# Nanobody designs against a surface-adhesin protein E-like domain

The target was the surface-adhesin protein E-like domain-containing protein from Nitrosomonadaceae.

Target sequence: MYRIILMALLTGISSHSMAELVEIGSDKSITIYADPATIQRIGSKVIMSEMGDFKSTNATGGKSFLSMRKQQEYECKDKQMRTLRINLYSGNMGRGELVHTDHQSRNWEPVSPGSYGDFLWRTACKKP

Starting nanobody, numbered sequentially along the chain: QVQLQESGGGSVQAGGSLRLSCVASGSTGSINIMDWYRQAPGKQRELVAGITSGGTALYGDFVKGRFTISRDNAKNTVYLQMDSLKPEDTAVYYCAASVFISGFKAKQYWGHGTQVTVSS

Predicted structure:
């Protein structure tokens, strides 16, 4: 009895919405997606994850990866963004093993019109 | 390396409709985002709508469901269907096409604009 209930609770706890990834753009190497389900609003700032899905294998430190998930922060009062964290995955679309994590927050960077960061910023800073 | 040509502008009574088109030529396979901007006399240029190559659309707050952006990748054409037009929609409408350089920068290409005039 308790083991069946615990398994149901664990599946409920691990449910994140992966179905709402929004494609932002693509080139020969990578497709960029926004993940609006991860939006957290903190005053004038927004945290939202993006997914970068590679079309061919990349390597870092002797390990192969096919996708990255970046936790990004956006300033909605002034068009700026920065990366807070980068996770690299062995499979496409965040599948497989986590092969590397970069925990170092980057500096704020201005975002010019028409960049993929611009469309990510529009997505993050759009009023609910 | 990308050339843009708008069409479909003109004069219409308030409450009317117009459909703008923008045809891209040149190195169109690299275009990631297509946007419509507008600029009224004495005002700053403002984003009306944008659409990704995958069909994701976003609109400026003032649109309020009155405009619809769409994209035909086979024809390298973006459209702006403008319904329930108001006098304050009077502006020159510009098409822009963007090619990504980085997450923070792009090369943008601009059309020459098409005039939209809405009479009260």
């Amino acid at each position: 009895m308790y083991r069946i209930i615990l398994m149901a609770l664990l599946t409920g706890i691990s449910s994140h919405s992966m179905a709402e990834l929004v494609e932002i753009g693509s080139d020969k190497s990578i497709t960029i997606y926004a993940d609006p389900a991860t939006i957290q609003r903190i005053g004038s700032k927004v945290i939202m994850s993006e997914m970068g899905d590679f079309k061919s294998t990349n390597a870092t430190g002797g390990k192969s990866f096919l996708s990255m998930r970046k936790q990004q922060e956006y300033e909605c009062k002034d068009k700026q963004m920065r990366t807070l964290r980068i996770n690299l995955y062995s499979g496409n679309m965040g599948r497989g093993e986590l092969v590397h994590t970069d925990h170092q927050s980057r500096n704020w960077e201005p975002v010019s019109p028409g960049s993929y960061g611009d469309f990510l910023w529009r997505t993050a800073c759009k009023k609910p | 390396q990308v050339q843009l040509q708008e069409s479909g502008g003109g004069s219409v009574q308030a409450g009317g409709s117009l459909r703008l088109s923008c045809v891209a030529s040149g190195s169109t396979g690299s275009i990631n985002i297509m946007d419509w901007y507008r600029q009224a006399p004495g005002k700053q240029r403002e984003l009306v709508a944008g659409i990704t190559s995958g069909g994701t659309a976003l609109y400026g707050d003032f649109v309020k469901g009155r405009f619809t952006i769409s994209r035909d990748n086979a024809k390298n054409t973006v459209y702006l269907q403008m319904d329930s037009l108001k006098p304050e929609d009077t502006a020159v409408y510009y098409c822009a096409a963007s090619v990504f350089i980085s997450g923070f920068k792009a090369k943008q290409y601009w059309g020459h604009g098409t005039q939209v005039t809405v009479s009260s």

Every structure and outcome here came from computational prediction, and none was measured in an experiment.

## CDR2 and its neighboring loops

The first design combined G50Y, T52K and G54S in CDR2 with F100V in CDR3, and was expected to be a much weaker binder than the starting nanobody. The model could not place it with confidence. Originally, G50 had grazed the target's F119 and R122, T52 had rested against target I24 and F119, G54 had brushed target E23, and F100 had lain on target S115 and Y116. A large ring at 50 or a charge at the hydrophobic contact of 52 could have been disruptive, but the four edits could not be separated.

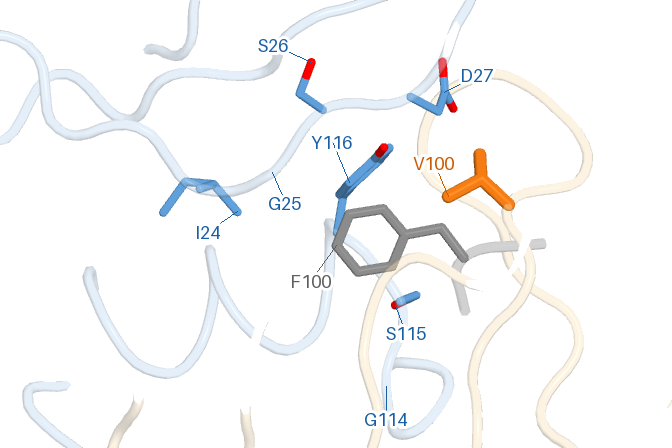
F100V near target I24, S26, S115 and Y116, with the old side chain in gray, the new one in orange and target residues in blue. These views use one predicted model apiece and draw its polar contacts as dashes; the description keeps to bonds found in a majority of the models.

Next came I33V, G50E, L58I and G103N, a large predicted loss that also left the binding position uncertain. The binder's I33 in CDR1 and L58 in CDR2 had both leaned on target F119, with L58 also reaching R122. In CDR3, G103 had made a backbone-to-backbone hydrogen bond with target G117. Reshaping the side chains around F119 or replacing either glycine might have spoiled the fit. A glutamate placed near target R122 was evidently not enough to sustain this combination.

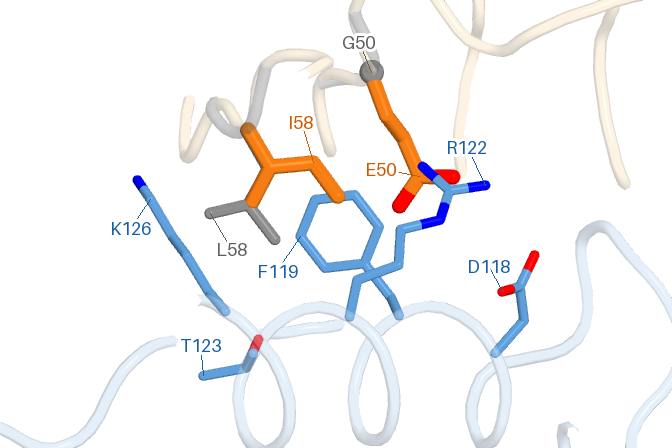
L58I and G50E, laid onto the earlier design's pose, near target F119, R122 and T123.

With T56K in CDR2 and S102W in CDR3, the nanobody was far less likely to bind, by the model, and no reliable pose emerged. T56 had touched the target's V22 and hydrogen-bonded to the backbone of E23, on a strand. S102 had only skimmed target S115 and Y116. Lysine removed the hydroxyl at 56 and tryptophan demanded much more room at 102, so either could have contributed.

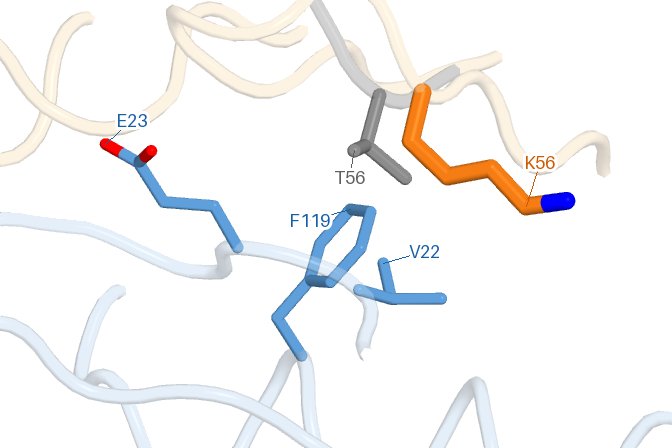
T56K beside target V22, E23 and F119.

## Binder positions 100 and 56

F100I, made alone, was a predicted gain and became the best design so far. Isoleucine lay against target S115 and Y116, just as phenylalanine had. The unchanged partners did not explain the gain, although a compact, branched side chain may have fitted better where the target's loop entered its helix.

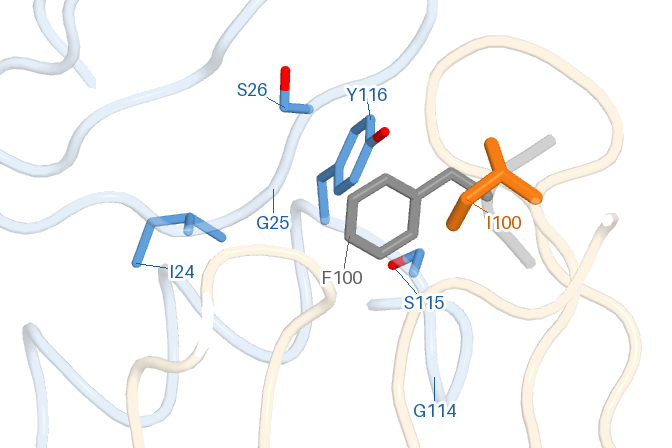
F100I beside target G114, S115 and Y116.

Adding T56I gave a design expected to be a much weaker binder. Isoleucine kept the contact with target V22 but lost the hydrogen bond to the backbone of E23. Both threonine and isoleucine branch close to the backbone, but only threonine carries a hydroxyl. The result suggested that this strand edge valued a polar partner more than extra hydrophobic surface.

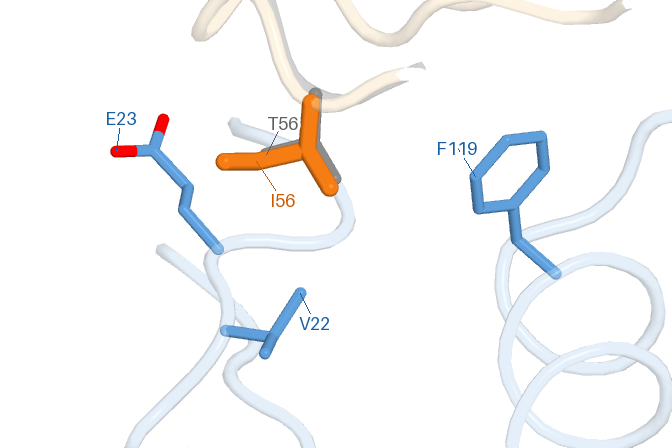
T56I next to target V22, E23 and F119.

The pair T56R and I100Q left predicted binding about the same, and was not carried forward. R56 also touched target V22 without bonding to E23. Meanwhile, Q100 kept its contacts with target S115 and Y116 and added hydrogen bonds to the backbone of G114 and Y116, while the binder's N32 settled against Y116. These gains may have offset a cost at 56, though neither edit was tested alone. The bond to E23 was therefore dispensable in at least one setting.

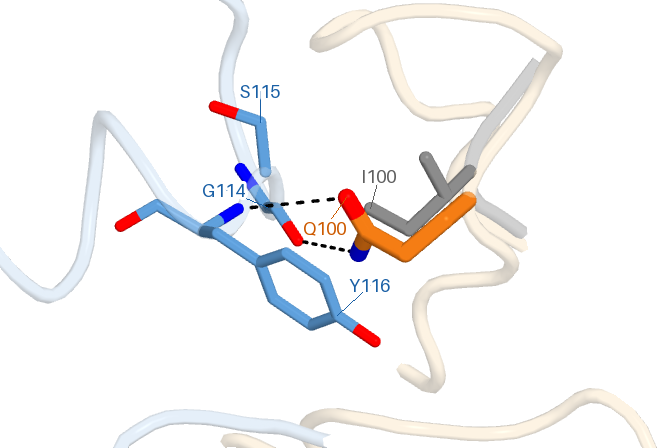
I100Q with target G114, S115 and Y116.

## CDR2 and CDR1 along the target's helix

Y59W made the nanobody less likely to bind, by the model, than the F100I design. At the far end of CDR2, Y59 had made only glancing contact with target K126, and tryptophan found no lasting partner. The neighboring binder residue L58 also lost touch with target T123. The larger ring may have unsettled this edge, but such small contact changes gave no firm explanation.

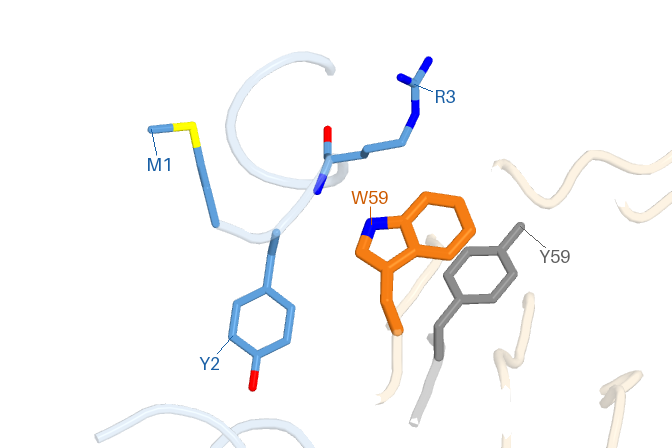
Y59W with target M1, Y2 and R3.

Together, T52L and L58F brought a large predicted loss, with no dependable placement on the target. In the best design so far, T52 sat against target I24 and F119, and L58 spanned F119, R122 and T123 on the helix. Both edits added bulk around the same target ring, which may have crowded it.

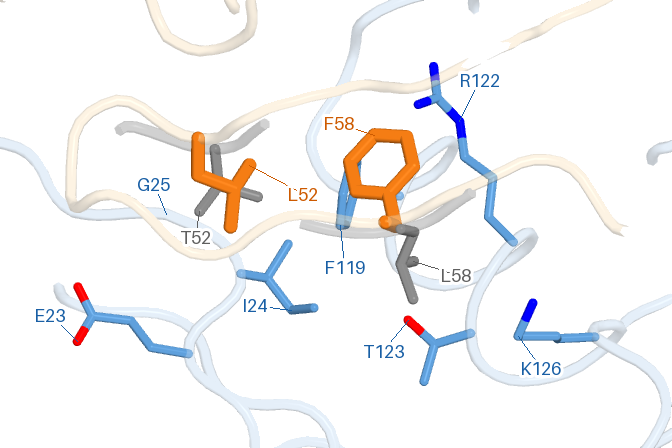
L58F and T52L, laid onto the earlier design's pose, near target I24, F119, R122 and T123.

T52L was then tried by itself, and this design too was expected to be a far weaker binder. Leucine still reached target I24 and F119, but the nanobody shifted on the target. A plausible reading was that the space between strand and helix suited a short side chain, and that a longer one displaced the binder even when its chemistry matched the hydrophobic surroundings.

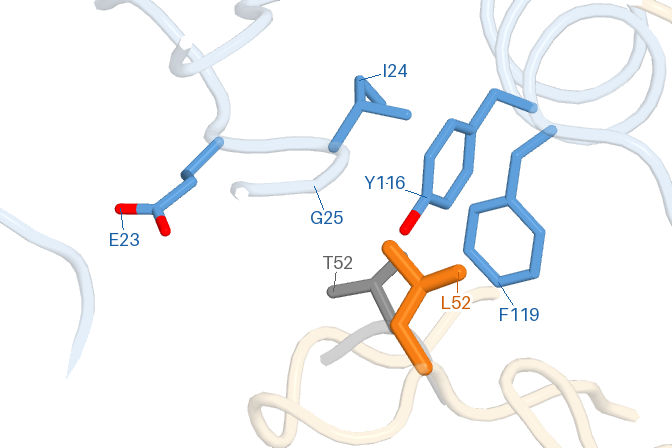
T52L among target I24, Y116 and F119.

For L58Y alone, the predicted loss was again large, and the model settled on no trustworthy pose. Leucine's fit across target F119, R122 and T123 may have depended on a shape that a rigid aromatic ring could not reproduce. The isoleucine and phenylalanine tried here had also been in losing designs, but only tyrosine was tested in isolation.

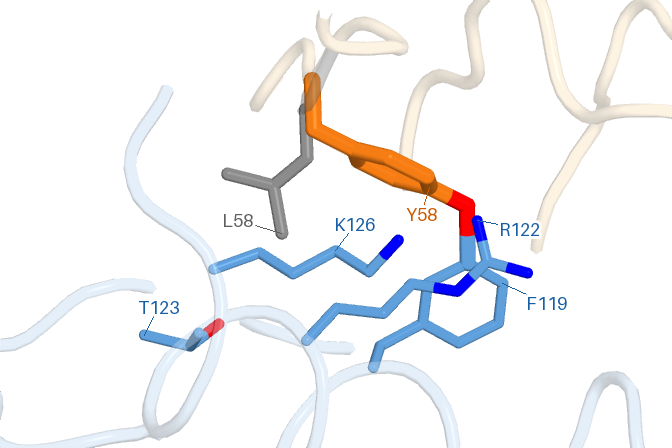
L58Y facing target F119, R122, T123 and K126.

The CDR1 edit N32L left the nanobody much less likely to bind, by the model, and without a convincing position on the target. N32 had only lightly touched target S26 and Y116 in the best design so far, so its contacts there hardly explained the size of the effect. It had, however, hydrogen-bonded to the backbone of S26 in the starting design. Leucine is similar in size but has no amide, which suggested that polarity mattered here.

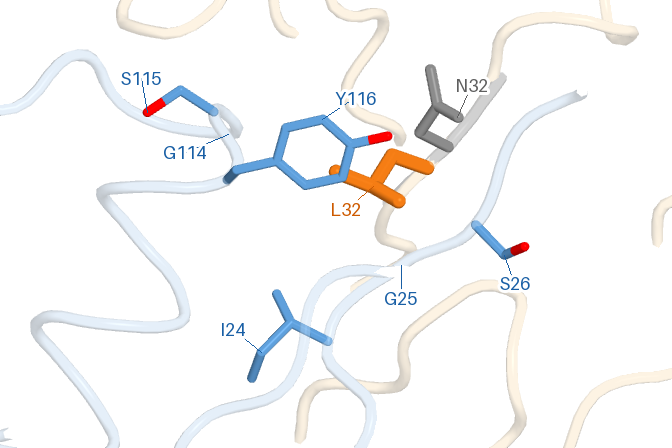
N32L near target S26, S115 and Y116.

## CDR3 along the target's loop

A design carrying G50A and F104V was expected to be a much weaker binder. A50 grazed target F119 and R122 as glycine had. F104 had been touching only target M81, whereas V104 also reached E109 and hydrogen-bonded through its backbone to S112 and S115. Elsewhere, the binder's I33 and T56 picked up target G114 and F119 respectively, while its L58 and Q108 lost target T123 and G114.

The added contacts made this loss hard to explain. Every design that replaced G50 had fared badly, hinting at little room there, but each had carried other edits as well.

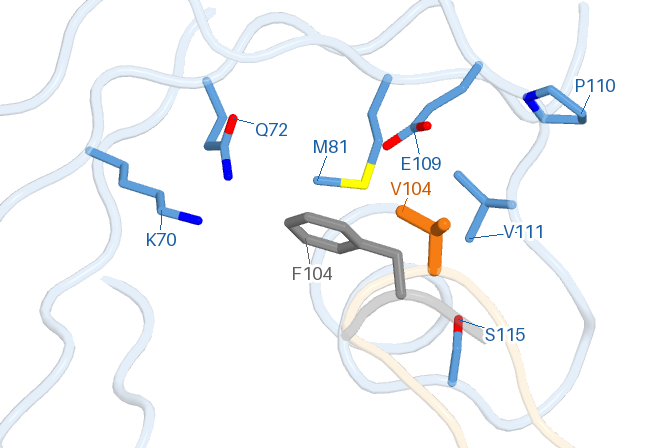
F104V near target M81, E109, V111 and S115.

S98N with F104L, both in CDR3, produced a predicted gain and became the best design so far, with F100I retained. N98 lay against target G114, as serine had. L104 kept target M81, reached E109 and formed backbone hydrogen bonds with S112. The binder's N32 now touched and hydrogen-bonded to target Y116, although Q108 lost target G114.

Leucine may have let CDR3 sit closer to the target's loop while still covering M81. However, V104 had made similar contacts in a losing design, and the gain could not be divided between S98N and F104L.

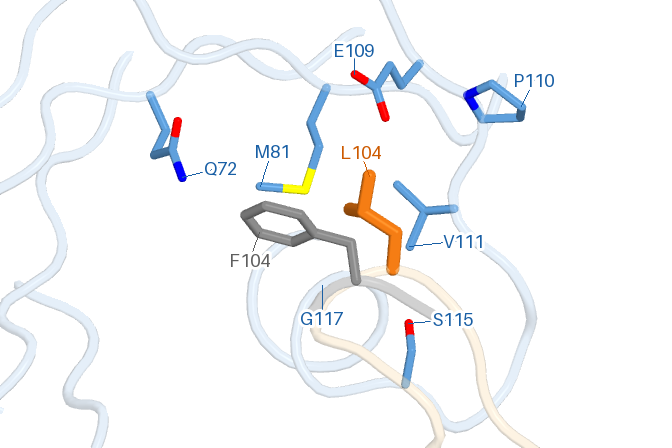
F104L near target M81, E109, V111 and S115.

A large predicted loss followed from I33T and A106V, and the pose became uncertain. I33 had provided hydrophobic contact with target F119. A106 had nestled against target G114 and S115 while its backbone hydrogen-bonded to S112. Threonine may have covered F119 poorly, or valine may have pushed CDR3 away from the loop, and this design could not distinguish the two.

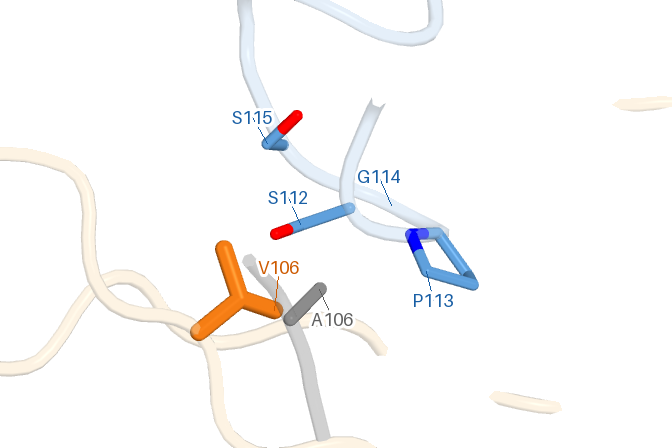
A106V against target S112, P113, G114 and S115.

## The rim of CDR2

Y59L brought no appreciable predicted change and was set aside. A backbone hydrogen bond from Y59 to target K126 disappeared, and leucine only brushed target P128. The binder's framework residue L47 gained contact with P128, and L104 gained a backbone hydrogen bond to target S115. In exchange, binder N32 and L58 no longer rested on target Y116 and T123, respectively. These changes seemed to balance. Because the L58 contact with T123 could go without penalty here, its loss was unlikely to explain the earlier Y59W result by itself.

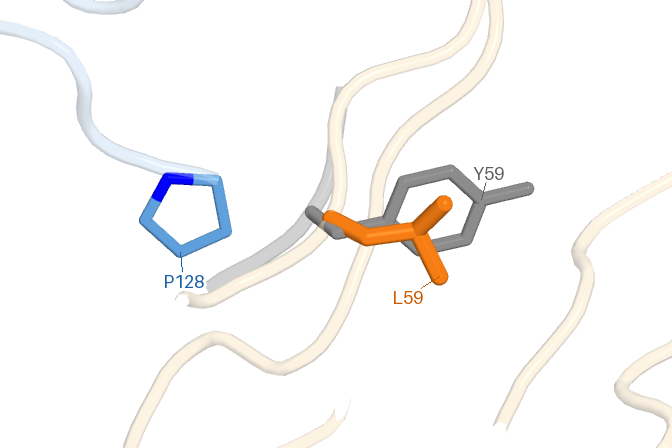
Y59L beside target P128.

With G54A, the nanobody was about as likely to bind, by the model, as the best design so far, which stayed in place. Glycine had no persistent target contact, while alanine's methyl group reached target E23. The small addition was accommodated but apparently offered little alone.

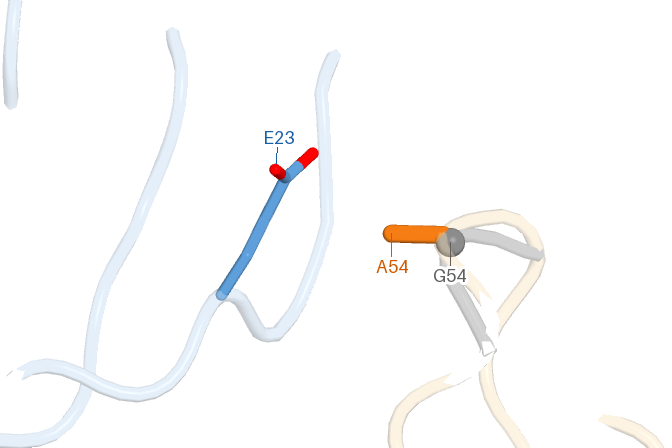
G54A next to target E23.

S53R was likewise neutral in the prediction and was not kept. Neither serine nor arginine held a contact with the target, although the binder's L104 gained a backbone hydrogen bond to target S115. Position 53 probably faced solvent, where a long, charged side chain could be accommodated without contributing.

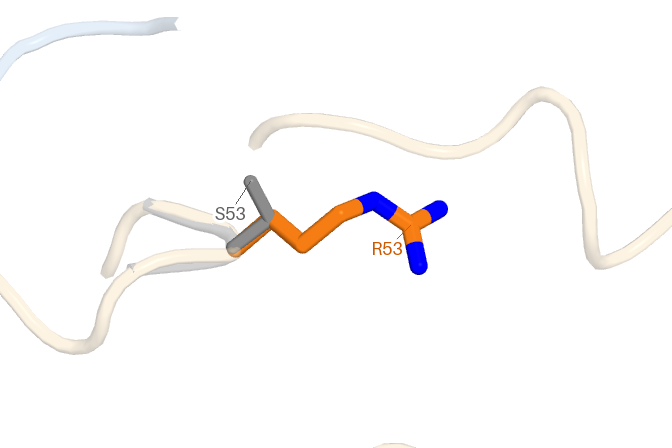
S53R, with no target residue close enough to be drawn.

The combination of G54A, T56S, Y59L and G103S was expected to be a stronger binder, and replaced the best design so far. A54 touched target E23. S56 gave up threonine's contact with target V22 but preserved the hydrogen bond to the E23 backbone, consistent with the hydroxyl being the useful feature. L59 lost the bond to target K126 and grazed P128, which the binder's L47 and L58 now also contacted. In CDR3, S103 retained the backbone hydrogen bond with target G117.

G54A and Y59L had each been neutral alone, so the gain may have come from one or both serines, or from the edits acting together.

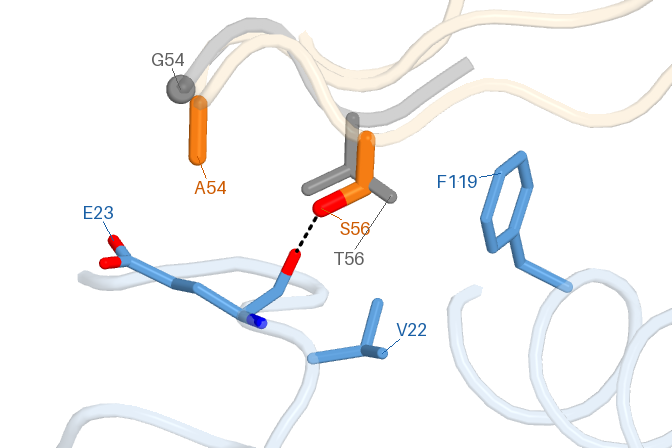
T56S and G54A near target V22, E23 and F119.

## The whole complex

That design was the best overall, carrying G54A, T56S, Y59L, S98N, F100I, G103S and F104L. It was expected to be a much stronger binder than the starting nanobody, and its interface was predicted with confidence.

Final nanobody sequence: QVQLQESGGGSVQAGGSLRLSCVASGSTGSINIMDWYRQAPGKQRELVAGITSAGSALLGDFVKGRFTISRDNAKNTVYLQMDSLKPEDTAVYYCAANVIISSLKAKQYWGHGTQVTVSS

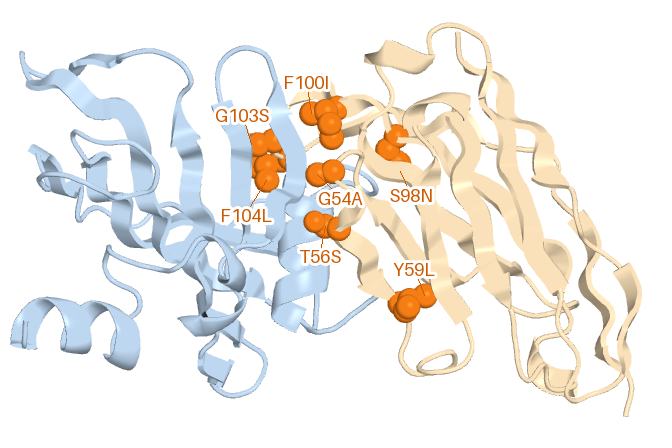
The final complex, with the target in pale blue, the binder in pale orange and side chains that differ from the start as orange spheres.

## What this target wants from a binder

The predictions favored a close fit around the target's helical F119, supplied by hydrophobic I33 and L58 and a short T52 on the binder. Leucine at 52 and tyrosine at 58 each caused a large predicted loss alone. Keeping G50 appeared prudent, though that evidence came only from combined edits. Target R122 formed a salt bridge with binder D35 and rested against L47, but neither binder position was varied.

Along the target's loop and the start of its helix, the favored CDR3 had isoleucine at 100 against S115 and Y116, and leucine at 104 against M81 and E109. Small residues at 103 and 106 accompanied backbone hydrogen bonds to target G117 and S112. Binder N98 and Q108 lay on target G114 and P113. Of these choices, only isoleucine at 100 was shown to help by itself.

The predictions also favored keeping polar partners at binder positions 32 and 56: an asparagine near target Y116, and a small hydroxyl-bearing residue at the backbone of target E23. The hydrophobic replacements N32L and T56I were both heavily penalized. There was more freedom at the rim, where arginine at 53, alanine at 54 and leucine at 59 were tolerated, although the model disfavored tryptophan at 59.